# Tuning a minibinder against a Chthoniobacter response regulator receiver protein

The target is a response regulator receiver protein from Chthoniobacter.

Target sequence: MPTTILSPRASTAARTFRILAVDDDPNSTLLTKIALERTGRFAVCEVNDPHAAAAAARLFGPDLVVMDVDMPRLDGRAAALLIQSIAGLEEVPVLFVTSLIPEGTAASRNAFGWHGPLEKPVSPKRLARAIDHILQHGVLDS

Starting binder sequence: MSEEEKIKELAKELRRDFRAFLKKRGGINIEMFSDETLVEIAIGASRREINMSPETFEKLKKQFLKYLKEDLKEQ

Folding the sequences together gives this model.
């Protein structure tokens, strides 16, 4: 009998996912970093200047971006497009978060890499669960 | 071909790449973005190394934005 070729679970070895957290509030990115890194499954790079987000993404190579929508100096949707315009990051998933905003605030409804928004404050457990689901299945669990 | 014709051809290519990039993402409404942001996205999406003088680059940006705004008028 040939050896059953299980899909490489390859890499059931612990893998650390790289998360870029973009928010002009440094307390918000710090809390996100602390919360996610405590799980042992994420490495978080914080960006507090939205105009620096694309350069940081190029250097960091994120598996997912957590993006505040409402940043005065550069809208989070524009920042997401700038990141996704980088070679190799065209399909990096972006999970938007937003403060209390009138209904109908659009994160794009297309499936190509834009998710959410989740309304702030987002509990650490809910954030980690959303990220895991996006990375595993390519969609945000409702 | 003349420098002006080369700039127009590059601007058309930039516009084509930019529109394809947006179409893949569901036709995002770009009216909210600044001209500077639109140009920056288009250059990234084109995968082109832009090697030209600052003066020629400004002409390219203006021509790209002109074509893009003409596209919007045809709606």
């Amino acid at each position: 009998m040939p050896t059953t070729i299980l899909s490489p679970r390859a890499s059931t070895a612990a893998r650390t996912f790289r998360i870029l957290a973009v928010d002009d509030d440094p307390n918000s990115t710090l809390l996100t970093k602390i919360a996610l890194e405590r799980t042992g499954r994420f490495a978080v790079c914080e960006v507090n200047d939205p105009h620096a987000a694309a350069a940081a993404a190029r250097l960091f190579g994120p598996d997912l971006v957590v993006m505040d929508v409402d940043m005065p100096r550069l809208d989070g949707r524009a920042a997401a497009l700038l990141i996704q315009s980088i070679a190799g990051l065209e399909e990096v998933p972006v999970l938007f978060v937003t403060s209390l905003i009138p209904e109908g605030t659009a994160a794009s409804r297309n499936a190509f890499g834009w998710h959410g928004p989740l309304e702030k404050p987002v509990s650490p457990k809910r954030l980690a669960r959303a990220i895991d689901h996006i990375l595993q299945h390519g969609v945000l669990d409702s | 071909m003349s420098e002006e014709e080369k700039i127009k051809e590059l601007a058309k290519e930039l516009r084509r790449d930019f529109r394809a990039f947006l179409k893949k993402r569901g036709g995002i409404n770009i009216e909210m973005f600044s001209d500077e942001t639109l140009v920056e996205i288009a250059i990234g999406a084109s995968r082109r190394e832009i090697n030209m003088s600052p003066e020629t680059f400004e002409k390219l940006k203006k021509q790209f934005l002109k074509y893009l705004k003409e596209d919007l008028k045809e709606q």

Every structure here, and every gain, loss or lack of change, is a computational estimate rather than a measurement.

## The binder's helices and the loop between them

The first step, G44I in the binder's second helix, makes the design far less likely to bind, by the model. The original glycine only grazes target S85, and with isoleucine the binder cannot be placed reliably on the target. Glycine has no side chain, so the substitution adds a branched hydrocarbon beside a polar serine, which may crowd the hydroxyl without offering it a hydrogen bond. The starting design remains the baseline, meaning the best design so far, on which each step is made and against which it is judged.

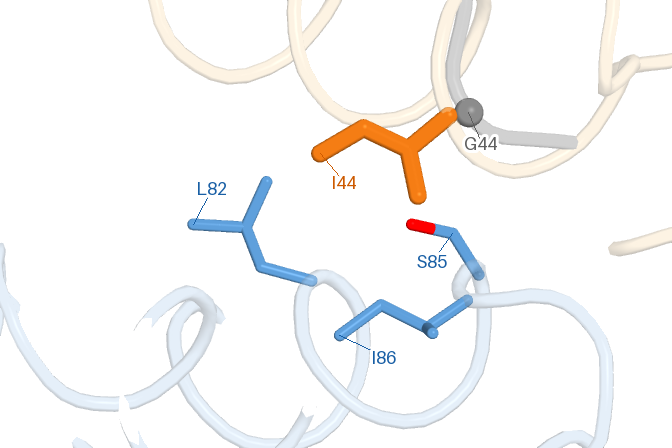
G44I is shown with the variant laid onto the earlier design's pose, the old side chain in gray, the new one in orange and target L82, S85 and I86 in blue. Dashes in these pictures mark polar contacts in a single prediction; a bond that most other predictions lack is treated as absent in the text.

With I28L, in the loop after the first helix, the model rates binding as less likely. Binder I28 rests against target L81 and W114, whereas the leucine variant has no trustworthy docked structure. The two side chains are equal in size and similarly hydrophobic, so shape is the probable issue: isoleucine branches at the beta carbon, next to the backbone, and leucine one carbon farther out.

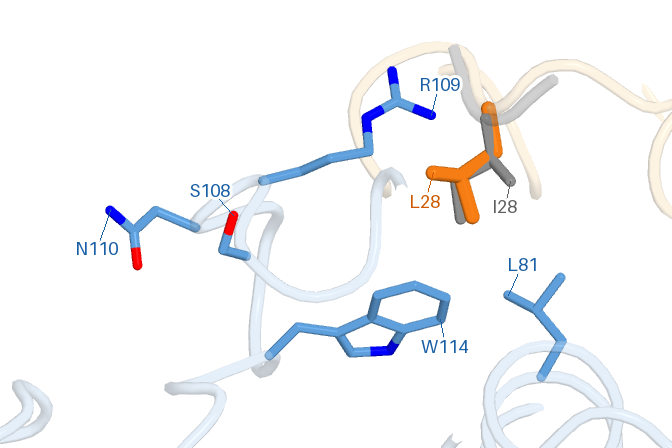
I28L is shown with target L81, S108, R109, N110 and W114.

E40M, in the second helix, also lowers the predicted chance of binding. Methionine touches target L82 just as glutamate does, but elsewhere binder R25 loses its hydrogen bond to target Q84, and binder M32 parts from target D75. A greasier neighbor for a leucine sounds attractive, and the local contact does not explain the decline. The distant losses may reflect a small shift in how the binder sits.

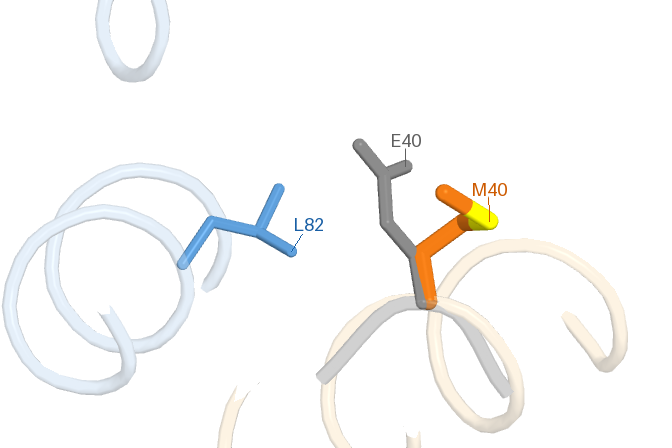
E40M is shown beside target L82.

Next, F21M in the first helix leaves the design much less likely to bind in the model. The phenylalanine lies across target L81, Q84 and S85, and no dependable complex emerges with methionine. A flexible chain presumably cannot reproduce the broad, rigid face of the ring, even though both are hydrophobic.

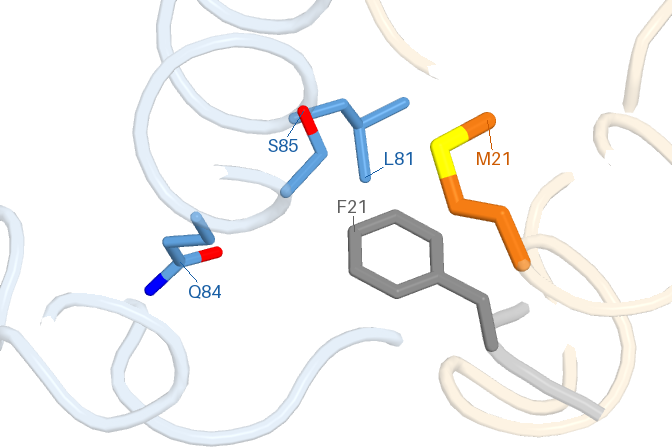
F21M is shown with target L81, Q84 and S85.

## The target loop around A87 and E90

Binding becomes less likely, by the model, with R47H, just past the binder's second helix. Arginine hydrogen-bonds to the backbone of target S85, leans against target A87 and E90, and forms a salt bridge with E90. Histidine keeps the A87 contact and hydrogen-bonds to E90, but gives up the backbone bond and the salt bridge. Being shorter and mostly uncharged, it seems to do only part of the job.

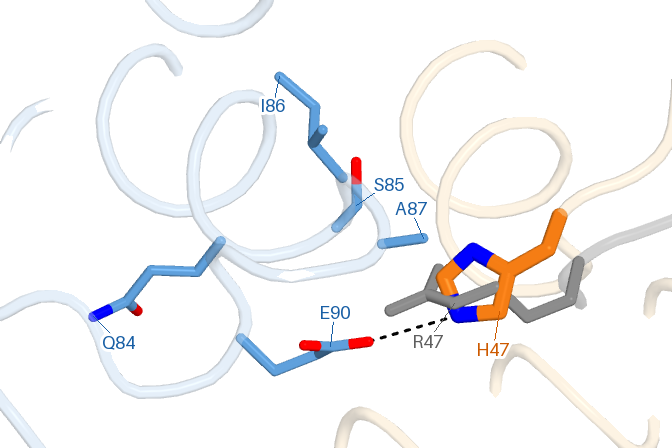
R47H is shown with target Q84, S85, I86, A87 and E90.

R47Q, at the same position, sharply reduces the predicted likelihood of binding. The variant's placement is too uncertain to tell whether any of arginine's contacts survive. Glutamine can make hydrogen bonds but is neutral and shorter. Together, the two replacements suggest that reach and positive charge both matter opposite target E90.

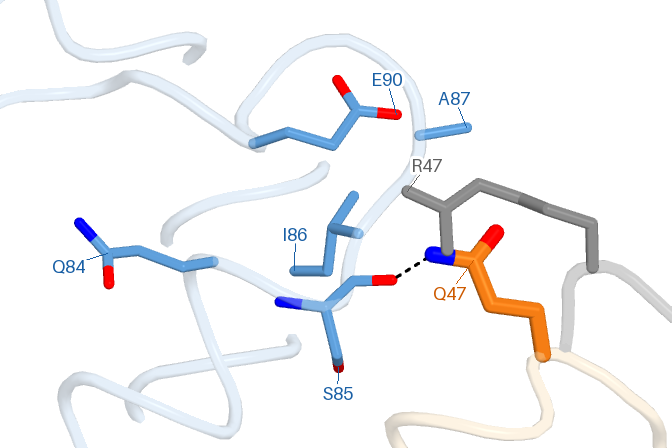
R47Q is shown with target Q84 through A87 and E90.

## The surface around target L81

The loop substitution I28S gives a design that the model finds far less likely to bind. Isoleucine's contacts with target L81 and W114 give way to an unresolved interface. Small, polar serine has little surface to offer a leucine or a tryptophan, which may be why it fares worse than leucine does at this position.

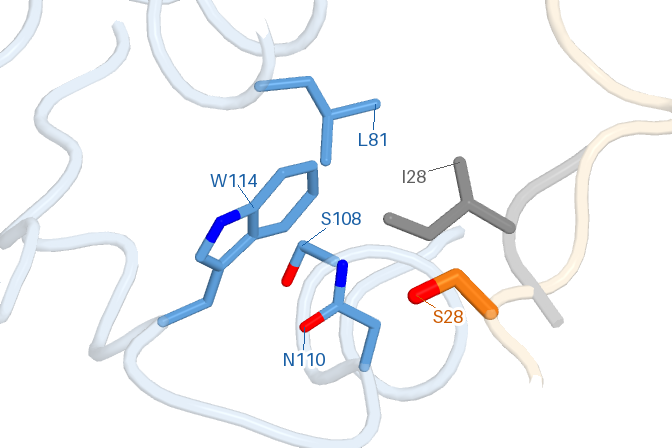
I28S is shown with target L81, S108, N110 and W114.

F33Y, farther along the same binder loop, makes predicted binding much less likely too. The phenylalanine nestles against target R77, A78 and L81, while the tyrosine variant finds no convincing position. Tyrosine adds only a hydroxyl. That group may lack room here, or may have to shed water without gaining a hydrogen-bond partner.

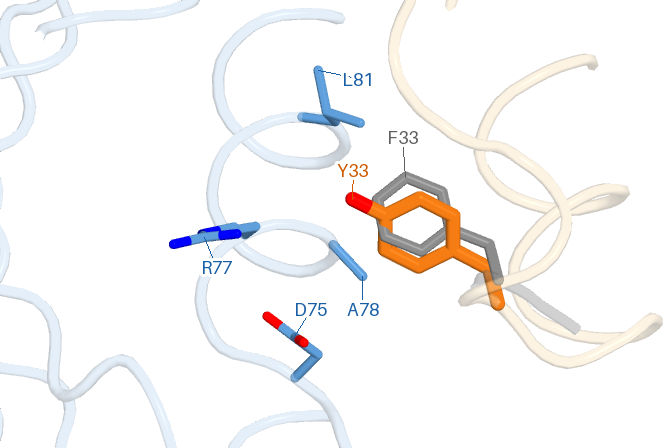
F33Y is shown with target D75, R77, A78 and L81.

In the second helix, I41M brings a large drop in the modelled chance of binding. Binder I41 meets target L81 and L82, and the methionine variant yields no reliable contacts to compare. The likely lesson is that these leucines suit a compact, branched partner better than a long, flexible one.

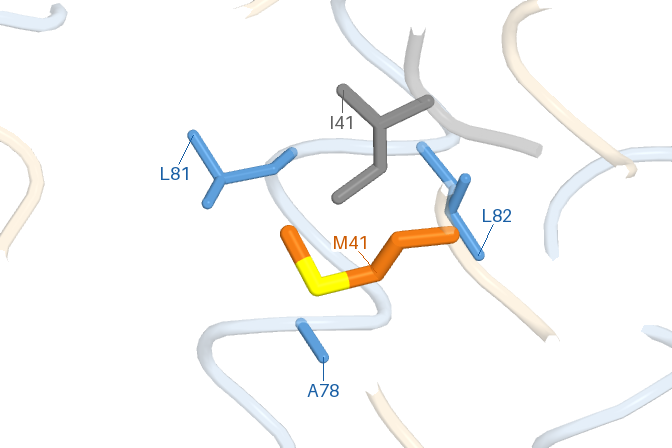
I41M is shown with target A78, L81 and L82.

## Around target Q84 and S85

After R25K, in the first helix, the design is about as likely to bind as the baseline, by the model. Lysine preserves arginine's hydrogen bonds to target Q84 and the backbone of target E90. It also lies against Q84, and its backbone bonds to that of target F112. Elsewhere, binder I28 gains contact with target A111, while binder M32 and E40 lose touch with target D75 and L82, respectively. The gains and losses appear to cancel, and the baseline stays as it is.

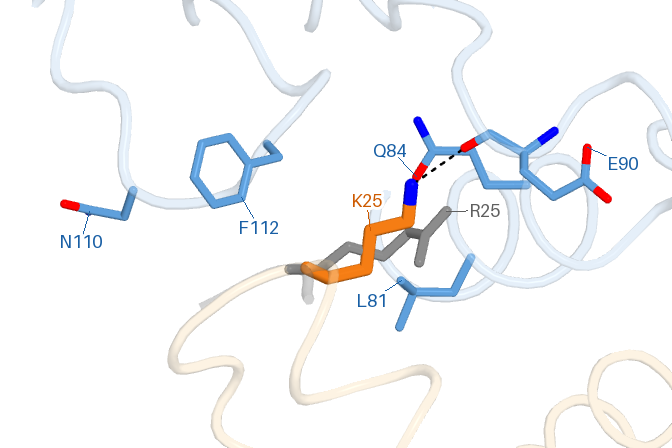
R25K is shown with target L81, Q84, E90, N110 and F112.

G44N, in the second helix, makes the design more likely to bind, by the model. Where glycine hardly reaches target S85, asparagine sits against it and hydrogen-bonds to both S85 and target R58, although binder I41 loses its contact with target L81. Compare this with G44I. There is evidently room for a side chain, and the difference plausibly lies in a polar amide that can pair with polar neighbors. The G44N design becomes the baseline.

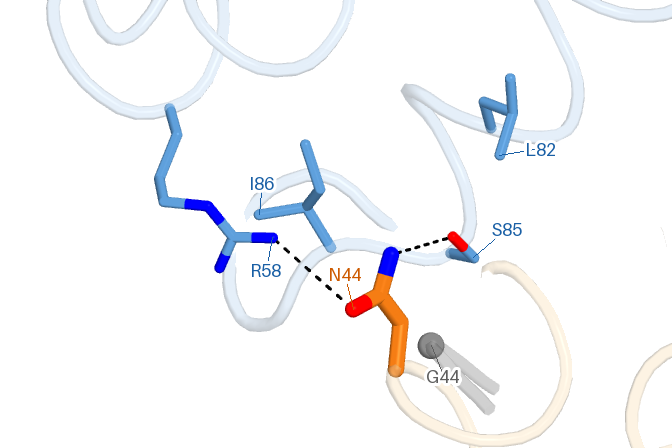
G44N is shown with target R58, L82, S85 and I86.

Repeated on this baseline, F21M again leaves the design far less likely to bind in the prediction. Without the ring that covers target L81, Q84 and S85, the model cannot settle on a complex. The hydrogen bonds from binder N44 apparently do not make up for the loss.

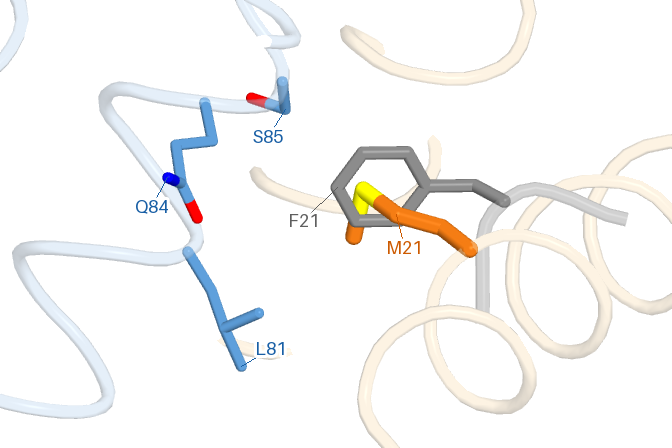
F21M is shown near target L81, Q84 and S85.

The double substitution F21Q/T37Q, spanning the first and second helices, greatly lowers the computed likelihood of binding. In the baseline, binder F21 covers target L81, Q84 and S85, and binder T37 touches target L82. Neither glutamine can be located with confidence at the interface. Losing the ring could be enough to explain this, but the step cannot divide the blame between the two changes.

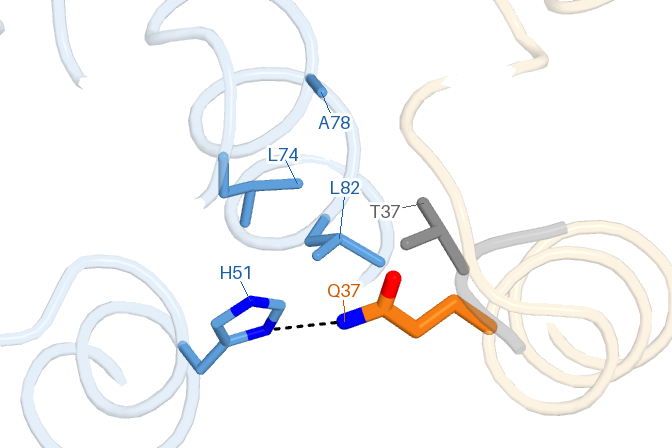
T37Q is shown with target H51, L74, A78 and L82.

With F21L, the design is once more much less likely to bind, by the model. No credible arrangement replaces the phenylalanine's contacts with target L81, Q84 and S85. Leucine and methionine both keep the position hydrophobic and both fall well short, which points to the size and flatness of the aromatic ring as the important properties.

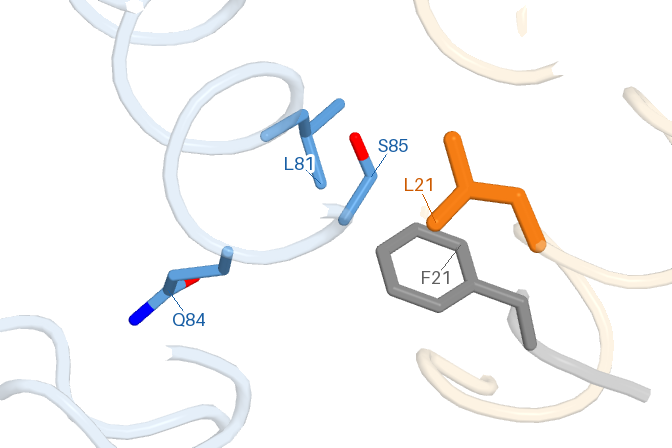
F21L is shown with target L81, Q84 and S85.

## Contacts with target F112, W114 and L82

R25K/I28V, in the first helix and the loop after it, raises the predicted likelihood of binding. In the current baseline, binder R25 hydrogen-bonds to the backbone of target E90 and rests against target F112. Lysine instead touches target L81, bonds to target Q84 and makes hydrogen bonds with the F112 backbone. Valine keeps isoleucine's contacts with target L81 and W114, and binder I41 regains its contact with L81.

Valine shares isoleucine's beta branch, which may be why it is accommodated where leucine and serine are not. Still, neither substitution can take the credit alone: R25K is neutral by itself, but on an earlier baseline, and I28V is never tried separately. Both join G44N in the new baseline.

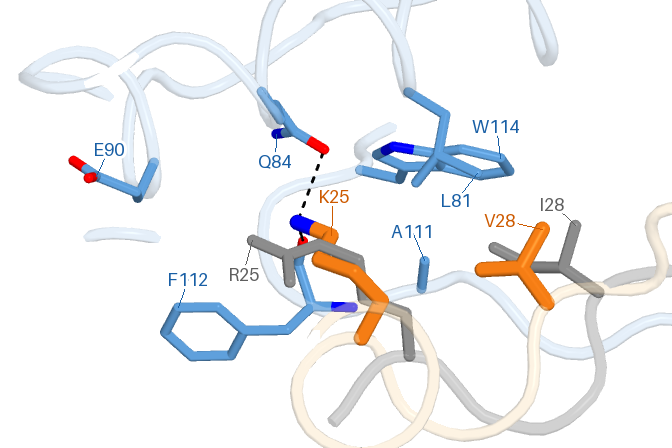
R25K/I28V is shown with target L81, Q84, E90, A111, F112 and W114.

The model judges the design more likely to bind with T37V, in the second helix. Threonine and valine both contact target L82, so no new partner explains the gain. They have nearly the same shape, but valine carries a methyl in place of the hydroxyl, which probably makes a better match for the leucine's nonpolar surface. T37V is carried forward.

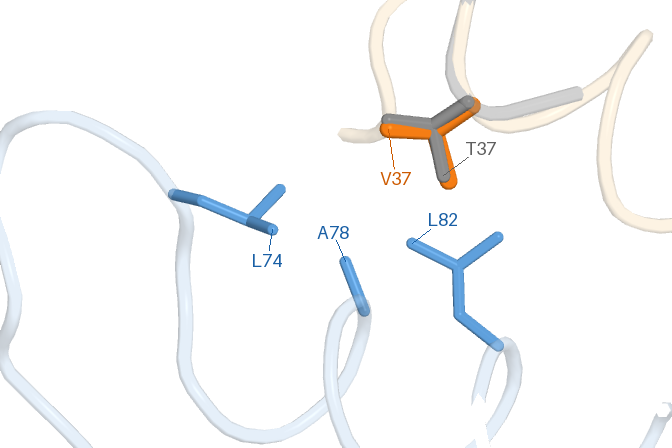
T37V is shown with target L74, A78 and L82.

## The interface as a whole

The best design carries R25K/I28V/T37V/G44N. By the model, it is far more likely to bind than the starting design, and its interface is predicted with confidence.

Final binder sequence: MSEEEKIKELAKELRRDFRAFLKKKGGVNIEMFSDEVLVEIAINASRREINMSPETFEKLKKQFLKYLKEDLKEQ

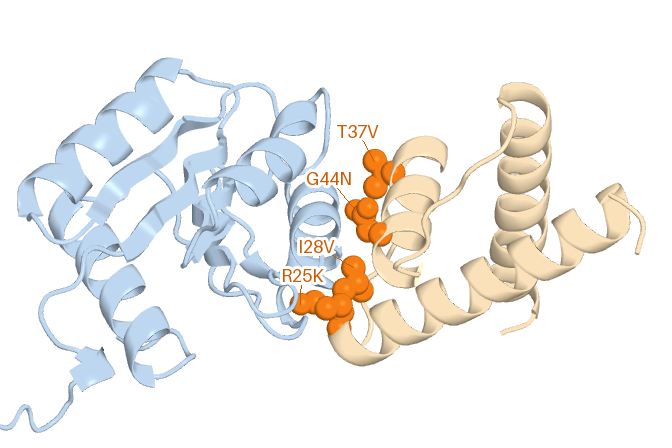
The whole final complex is shown with the target in pale blue, the binder in pale orange and the side chains that differ from the start as orange spheres.

The predictions favor a binder that covers target L81 and L82 with closely fitted hydrophobic side chains. On the binder, that means phenylalanine at 21 and 33 against target L81, valine or isoleucine at 28 reaching target L81 and W114, and valine at 37 and isoleucine at 41 against target L82. Binder position 40 also touches L82, yet glutamate is preferred there over methionine.

Around this patch, the predictions favor polar side chains with specific partners. Lysine or arginine suits binder position 25, near target Q84 and F112. Asparagine at binder 44 hydrogen-bonds to target S85, a contact that persists in the final model although the bond to target R58 does not. Arginine at binder 47 links the backbone of target S85 with the charge of target E90.

The changes to avoid, by the model, are removing the binder's ring at 21, adding a hydroxyl at 33, placing leucine or serine at 28, using methionine at 40 or 41, putting isoleucine at 44, and trading R47 for a shorter, neutral residue. Hydrophobicity alone is a poor guide on this surface, where the favored side chains match their neighbors in shape as well as polarity.